Target, the CBM20 domain of the 4-alpha-glucanotransferase DPE2 from Arabidopsis thaliana: SDQDDSVVVQFKICCPDIGEGTSVYVLGTPEKLGNWKVENGLRLNYVDDSIWEADCLIPKADFPIKYRYCKVQKEDSIGFESGGNRELSLHSIGSKQEYIVMSDGLFRAMPWRG

Starting antibody Fv: VH: QVQLQESGPGLVKPSETLSLTCTVSGFSILVSHLHWVRQAPGKGLEWLGVIRPSGRKTYNTPFTSRLTISVDTSKNQFSLKLSSVTAADTAVYYCARSLEGAIPHWGQGTLVTVSS VL: EIVLTQSPDFQSVTPKEKVTITCRASQSVYSEPHWYQQKPDQSPKLLIKHSYDLLSGIPSRFSGSGSGTDFTLTINSLEAEDAATYYCQQEYGYKLTFGQGTKLEIK

Predicted complex (target, then binder):
């Protein structure tokens, strides 16, 4: 097993109606996504039109990855997106690919589920 | 140890192309957001542009027709070309690396003078 | 395009006094501004990222605050070594914008 190789993954999400002082993160299984801890998570950049994205270098040995988008204010998580974890495996993207865009669509925004 | 170092001619004639190279070490150029920033004598900081790991470039609006940023991964270098220079392009030029939208890593800067 | 306007442009300050520098964005920002110190003939030095996060090795007399369009850098008890020019900076759509700078001098 060789973990010298890595893949650049762009995480891209549409997150409308986000409040002042709130930002979007990706949290997930690899260390580069914080092992689900917000203080170590991937902070996204706002681009335009409610689009948030960031590039992340993830060792191939960390795949498959599971992740979710999360709204955060001052390092405090205020809400994960609803639904199950998103996943990415190397089998779905080919063995030679060095750059992947995860256009994940809309933040699944139903934080109050009773 | 993260380092960035600018190199290139310190004097460029008007109407010619200003060309600078930044040599980097201590981090992977392949996964970095790499910037050029300049500062005219006695003036403030002016952002010129960025190249991202995808190879995509974003330039400050006034420079879109004159500016080219490129990367040579085999040499751990990225470069700036600014065409059709005038005296207004005289400045200290910095290469820089951003993390999360901030710039913790700067080169020491190199003065480029545009003069006959 | 987002414009950052700093105030004041220049301030002459007595040591040990509190200094406040403001940075106003032309519209609300989602990526809170960062603050830099630049001494003559030196590269800028990042002090604070995302308005509140003081970098390691930066004295605790420096702090940042603000939200929306109005942000401040505070130096709680000015030291002589703090004479420098200070810049705020934000990122929007991969474009960076700097404020015009605030020069601090010691009386």
């Amino acid at each position: 097993s060789d973990q010298d190789d890595s893949v650049v993954v762009q995480f891209k999400i549409c997150c409308p109606d986000i409040g002042e002082g709130t930002s979007v993160y990706v949290l997930g299984t690899p260390e580069k996504l914080g092992n689900w801890k917000v203080e170590n998570g991937l902070r996204l950049n706002y681009v335009d039109d409610s689009i948030w994205e960031a590039d992340c270098l993830i060792p191939k040995a960390d795949f498959p990855i599971k992740y979710r988008y999360c709204k955060v204010q001052k390092e405090d998580s205020i809400g994960f997106e609803s639904g199950g974890n998103r996943e990415l495996s190397l089998h779905s993207i080919g063995s030679k690919q060095e750059y992947i865009v995860m256009s994940d669509g809309l933040f699944r925004a139903m934080p109050w589920r009773g | 140890q993260v380092q960035l170092q600018e190199s290139g001619p310190g004097l460029v004639k008007p109407s010619e192309t200003l060309s600078l190279t930044c040599t980097v070490s201590g981090f992977s150029i392949l996964v970095s957001h790499l910037h050029w920033v300049r500062q005219a004598p006695g003036k403030g900081l002016e952002w010129l542009g960025v190249i991202r790991p995808s190879g995509r470039k974003t330039y400050n609006t006034p420079f879109t027709s004159r500016l080219t940023i490129s990367v040579d991964t085999s040499k751990n270098q990225f470069s700036l070309k600014l065409s059709s220079v005038t005296a207004a392009d005289t400045a200290v030029y910095y290469c820089a690396r951003s993390l999360e939208g901030a710039i913790p890593h700067w080169g020491q800067g190199t003065l480029v003078t545009v003069s006959s | 395009e987002i414009v950052l306007t700093q105030s004041p442009d220049f301030q002459s300050v007595t040591p040990k006094e509190k200094v406040t520098i403001t940075c106003r964005a032309s519209q609300s920002v989602y990526s809170e501004p960062h603050w830099y110190q630049q001494k003559p003939d030196q590269s800028p030095k990042l002090l604070i990222k995302h308005s509140y996060d003081l970098l390691s090795g930066i004295p605790s007399r420096f702090s940042g605050s603000g939200s929306g369009t109005d942000f401040t850098l505070t130096i709680n008890s000015l030291e002589a070594e703090d004479a420098a020019t200070y810049y705020c900076q934000q990122e929007y759509g991969y474009k960076l914008t700097f404020g015009q700078g605030t020069k601090l001098e010691i009386k």

The site lies mostly on the target's β-strands. It includes the stretch from R43 to D48 with neighbouring W52, the acidic residues E53 and D55, and a largely hydrophobic group made up of V8, C56, L57 and Y99. Target residues have no prefix, whereas H: and L: mark the binder's heavy and light chains, numbered sequentially and not by an antibody scheme. All structures and effects described here are model predictions, plausible but untested by experiment. Each candidate is made from the running best, initially the starting Fv, which the model cannot place reliably on the target.

Candidate 1 combines L:Y92L and L:G93F in CDR-L3 and is predicted to bind as poorly as the starting Fv. The mutations replace an aromatic side chain with an aliphatic one and put a ring on the adjacent glycine. The binding mode remains uncertain, so there are no dependable contacts to interpret, and neither mutation is kept.

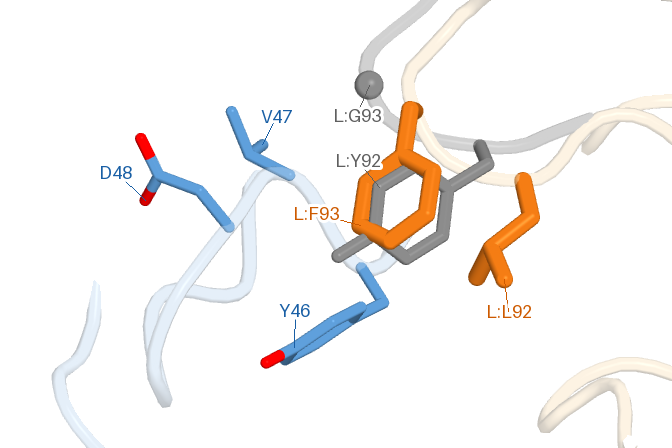
L:Y92L and L:G93F near target Y46, V47 and D48, with old side chains in gray, new ones in orange and target residues in blue. Throughout, dashed lines are the polar contacts of just the one model drawn; only those that persist from model to model count as bonds in the text.

Candidate 2, L:G93Y, also leaves predicted binding poor. Tyrosine offers a ring and a hydroxyl where glycine has no side chain, but the Fv still finds no well-defined position on the target. The starting sequence remains the running best.

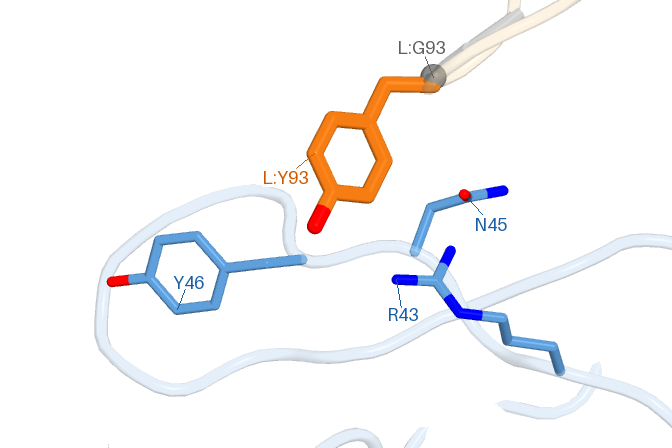
L:G93Y with target R43, N45 and Y46, the old binder superposed on the new pose.

Candidate 3 introduces H:H33K in CDR-H1, with no predicted improvement in binding. A flexible, positively charged side chain might seem suited to a site with acidic residues, yet it does not settle the orientation of the Fv. The histidine is retained.

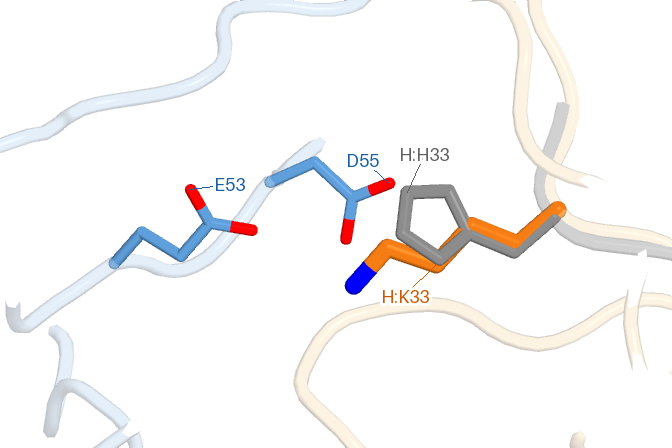
H:H33K with target E53 and D55, the old binder superposed on the new pose.

Candidate 4, H:S54I in CDR-H2, is predicted to bind far more tightly. The complex now has a defined arrangement, in which H:I54 rests against target Y99. A branched hydrocarbon can cover an aromatic ring better than a small, polar serine, and this hydrophobic contact plausibly anchors the loop. The mutation is carried forward.

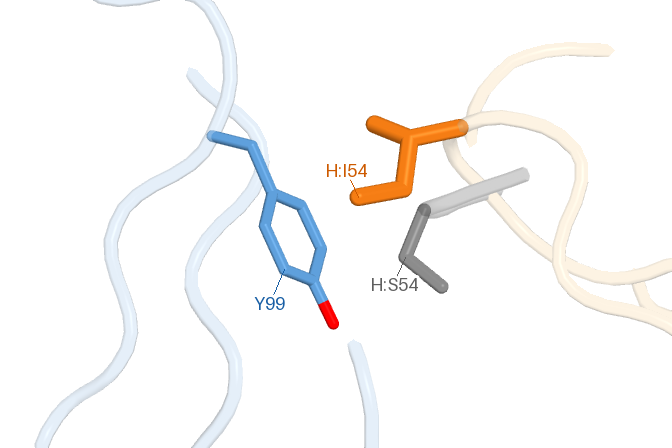
H:S54I beside target Y99.

Candidate 5 adds L:Y92R in CDR-L3 and is predicted to stabilize the complex greatly. The tyrosine lies against target Y46 and hydrogen-bonds to D48. Arginine preserves the contact with Y46 and forms a salt bridge with D48. The likely advantage is that its long side chain can still lie along an aromatic ring while presenting a positive charge to the carboxylate. This candidate becomes the running best.

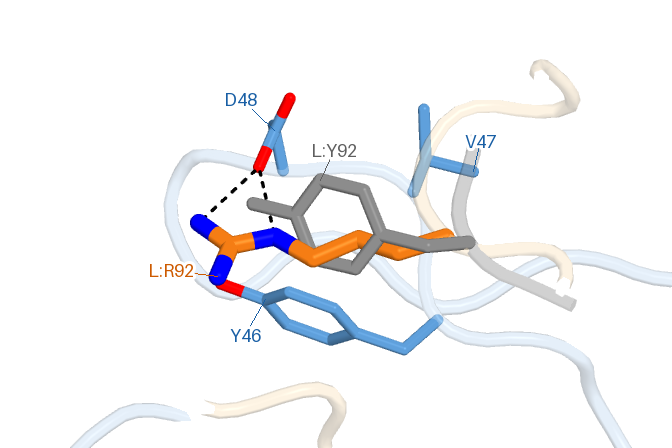
L:Y92R with target Y46, V47 and D48.

Candidate 6 carries L:E91H, which leaves predicted binding essentially unchanged. The glutamate only grazes target N45 and Y46, whereas histidine sits against N45 and hydrogen-bonds to it. Elsewhere, salt bridges appear from H:R52 to E53 and from H:R56 to D55, and L:S31 bonds to the backbone of Y46. These additions bring no net benefit, for reasons the contacts do not reveal, and the mutation is not kept.

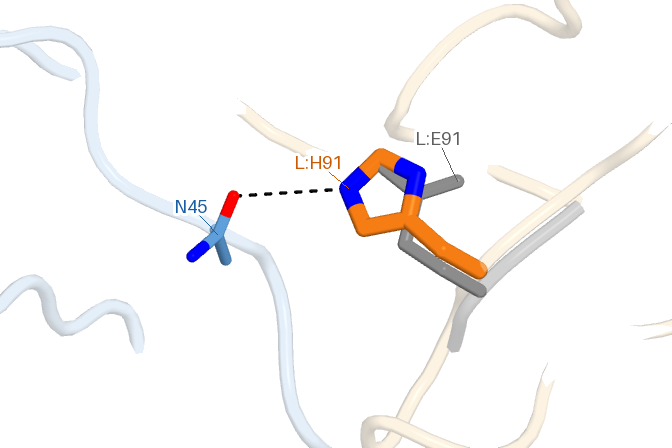
L:E91H beside target N45.

In candidate 7, H:H33R is predicted to destabilize the complex. The histidine hydrogen-bonds to target D55, but arginine makes only marginal contact with N45, E53, A54 and D55. H:V31 also loses its packing against D55 and C56, and H:P53 against Y99, although H:S28 now reaches Q3 and H:L30 reaches V8. The longer side chain probably fits poorly and shifts its neighbours. Lysine did not help the starting Fv either, which suggests that positive charge near D55 is not enough. H:H33 stays.

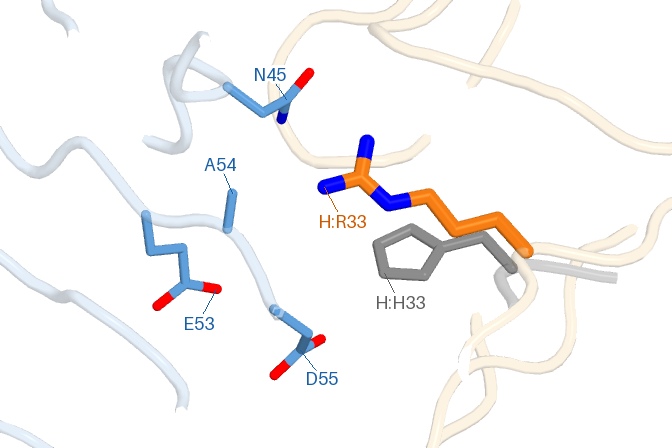
H:H33R with target N45, E53, A54 and D55.

Candidate 8 pairs H:L30R in CDR-H1 with L:G93N in CDR-L3 and is predicted to bind more tightly. Where the leucine touches target Q3, H:R30 hydrogen-bonds to the backbone of Q3, S6 and E98 and lies against V8. L:N93 keeps the glycine's main-chain hydrogen bonds with Y46 and V47 and adds packing against V47 and D48. A salt bridge also forms between H:R52 and E53. Arginine is well suited to reaching backbone carbonyls, and asparagine adds contact surface, but the gain cannot be assigned to either alone. Both enter the running best.

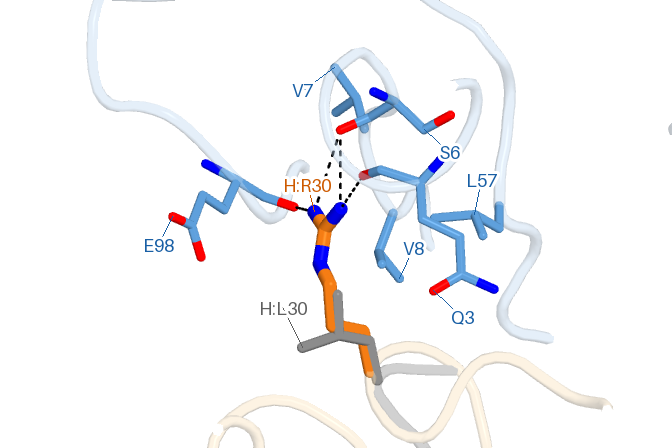
H:L30R with target Q3, S6, V7, V8, L57 and E98.

Candidate 9, L:Y30L in CDR-L1, is predicted to bind about as tightly as the running best. Leucine contacts target Y46 and W52 as tyrosine does, suggesting that either hydrophobic surface serves here. Other changes are mixed. L:E32 gains a salt bridge with K74, while L:D53 approaches the like charge of E75. The H:R52 bridge to E53, the H:P53 contact with V8 and the L:N93 backbone bond to Y46 are lost. The tyrosine is retained.

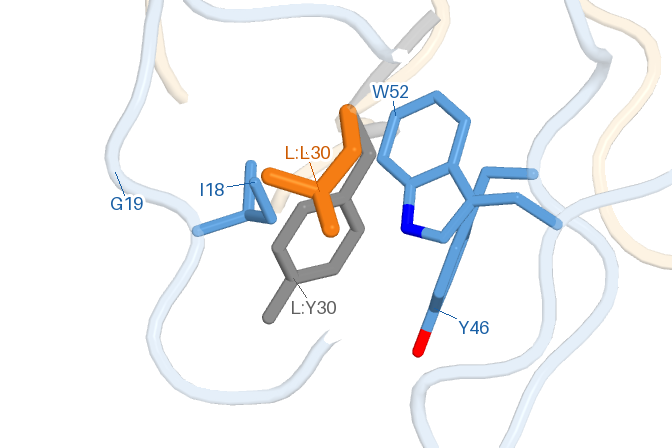
L:Y30L with target I18, G19, Y46 and W52.

Candidate 10 combines H:R56L with the reversion L:N93G, and the predicted stability of the complex hardly moves. H:R56 hydrogen-bonds to target Q10 and Y99 and leans on Y99, which leucine merely brushes. Glycine keeps the backbone bond to V47 but gives up the bond to Y46 and the asparagine's packing. L:Y30 gains contact with I18, while interactions of H:R52 and L:Y94 with E53 and of L:H50 with R43 drop out. The contacts do not explain why these losses cost so little. The result hints that L:N93 is dispensable, though the paired mutation prevents a clean test, and neither change is kept.

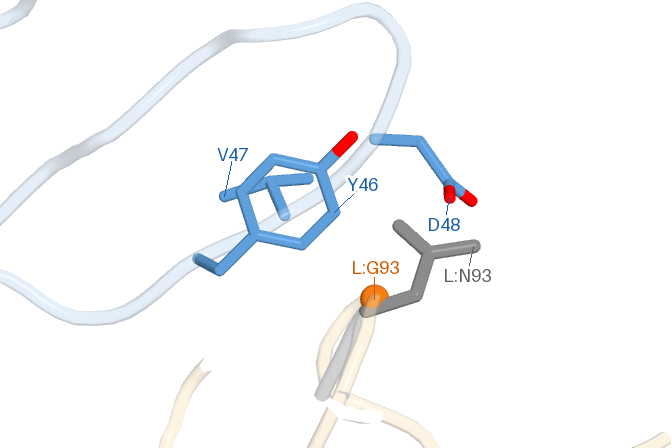
L:N93G with target Y46, V47 and D48.

With H:G101F in CDR-H3, candidate 11 is predicted to bind far more weakly. Glycine scarcely meets target N45, whereas phenylalanine presses against N45 and A54. At the same time, H:R30 loses its bonds to the backbone of Q3 and S6 and its contact with V8. It instead packs and forms a salt bridge with E98, and H:S28 gains a hydrogen bond to Q3. A reasonable inference is that the ring needs more room than is available and displaces CDR-H1 on the target. The glycine stays.

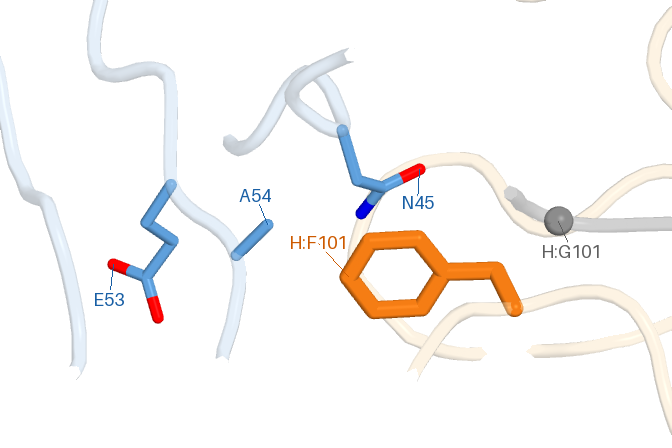
H:G101F with target N45, E53 and A54.

Candidate 12, the reversion L:R92Y, is predicted to destabilize the complex. Tyrosine contacts target Y46 and D48 and hydrogen-bonds to D48, but cannot supply the salt bridge. The H:R30 bond to E98, the H:V31 contact with V8 and the H:R52 bridge to E53 also disappear, while L:Y30 picks up I18. Together with candidate 5, this supports a preference for a charged partner for D48 in different sequence backgrounds. L:R92 is retained.

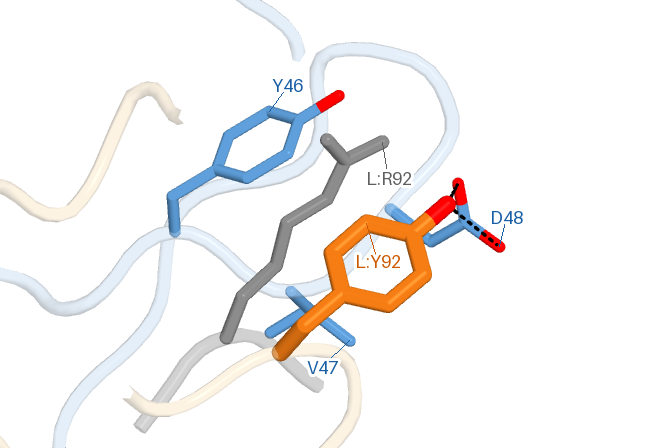
L:R92Y with target Y46, V47 and D48.

Candidate 13 places L:Y52W in CDR-L2 and is neutral for predicted binding. Tyrosine rests on target K74, and the larger tryptophan extends to E75 as well. L:Y30 gains I18, but H:R30 and H:P53 lose V8, and H:R56 loses its hydrogen bond to Y99. Extra aromatic surface against flexible, charged side chains may be worth little, or the losses may offset it. The running best is unchanged.

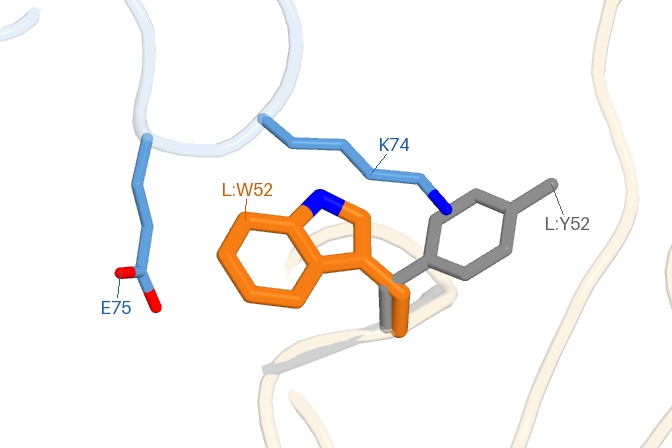
L:Y52W with target K74 and E75.

Candidate 14, H:R56I, is predicted to bind slightly more weakly. Isoleucine cannot make the arginine's hydrogen bonds to target Q10 and Y99 and only skims Y99. The L:H50 bond to R43 and the L:N93 backbone bond to Y46 are also lost. A new salt bridge from H:R30 to E98 and hydrogen bonds from H:E100 and L:E91 to N45 may partly compensate. Since leucine is tolerated here in candidate 10, the arginine appears to contribute modestly at most. The mutation is not kept.

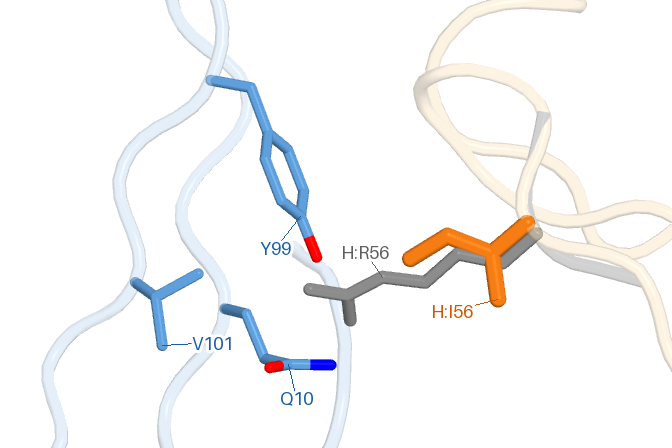
H:R56I with target Q10, Y99 and V101.

In candidate 15, L:S31H in CDR-L1 is predicted to destabilize the complex severely. Serine hydrogen-bonds to the backbone of target Y46. Histidine keeps that bond, adds others to N45 and the backbone of L44, and packs against N45 and W52. H:S28 and H:R30 gain contacts with D2, and L:H50 loses its bond to R43. These changes do not account for so large a penalty, although crowding or the cost of burying a bigger polar group could contribute. The serine stays.

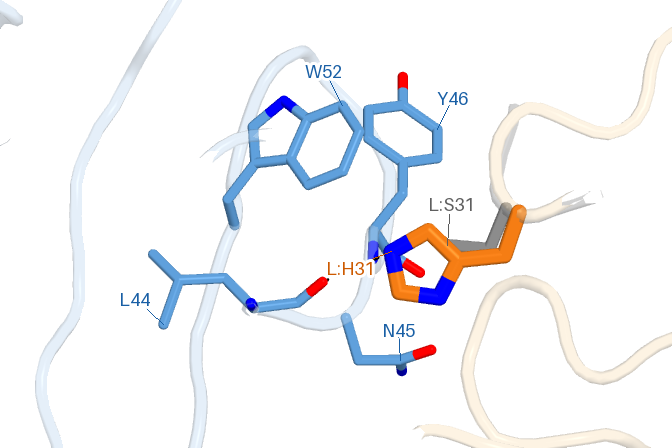
L:S31H with target L44, N45, Y46 and W52.

The best design overall is candidate 8, which carries H:L30R, H:S54I, L:Y92R and L:G93N. It has a confidently modelled interface and is predicted to bind far more tightly than the starting Fv.

Its sequence: VH: QVQLQESGPGLVKPSETLSLTCTVSGFSIRVSHLHWVRQAPGKGLEWLGVIRPIGRKTYNTPFTSRLTISVDTSKNQFSLKLSSVTAADTAVYYCARSLEGAIPHWGQGTLVTVSS VL: EIVLTQSPDFQSVTPKEKVTITCRASQSVYSEPHWYQQKPDQSPKLLIKHSYDLLSGIPSRFSGSGSGTDFTLTINSLEAEDAATYYCQQERNYKLTFGQGTKLEIK

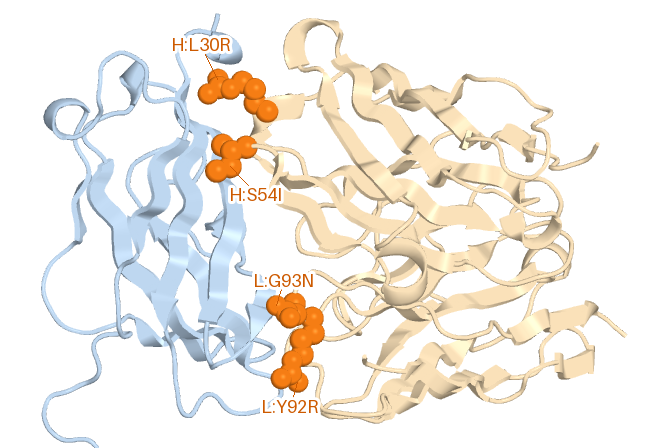
The whole final complex, with the target in pale blue, the binder in pale orange and the side chains that differ from the start as orange spheres.

The predictions favor a binder that engages the V8 and Y99 region with its heavy chain and the Y46 to D48 stretch with its light chain. The clearest preferences are a hydrophobic side chain, H:I54, against target Y99 and a long, positively charged one, L:R92, that lies on Y46 and pairs with D48. H:R30, which bonds to the target backbone, and L:N93, which packs along V47 and D48, are favored as a pair, with their separate shares unresolved. Around these positions, the modelled interface uses the compact nonpolar residues H:V31 and H:P53 near V8 and D55, a hydrogen bond from H:H33 to D55, and a hydrophobic residue at L:30, either tyrosine or leucine, against Y46 and W52.

The predictions also favor keeping H:G101 and L:S31 small, as the bulky replacements tried near target N45 are heavily penalized even though they add contacts. They argue against arginine at H:33, a return to tyrosine at L:92 and, mildly, isoleucine at H:56, and they show no benefit from histidine at L:91 or tryptophan at L:52. On this surface, predicted binding appears to depend more on matching the local size, charge and hydrophobicity than on adding contacts.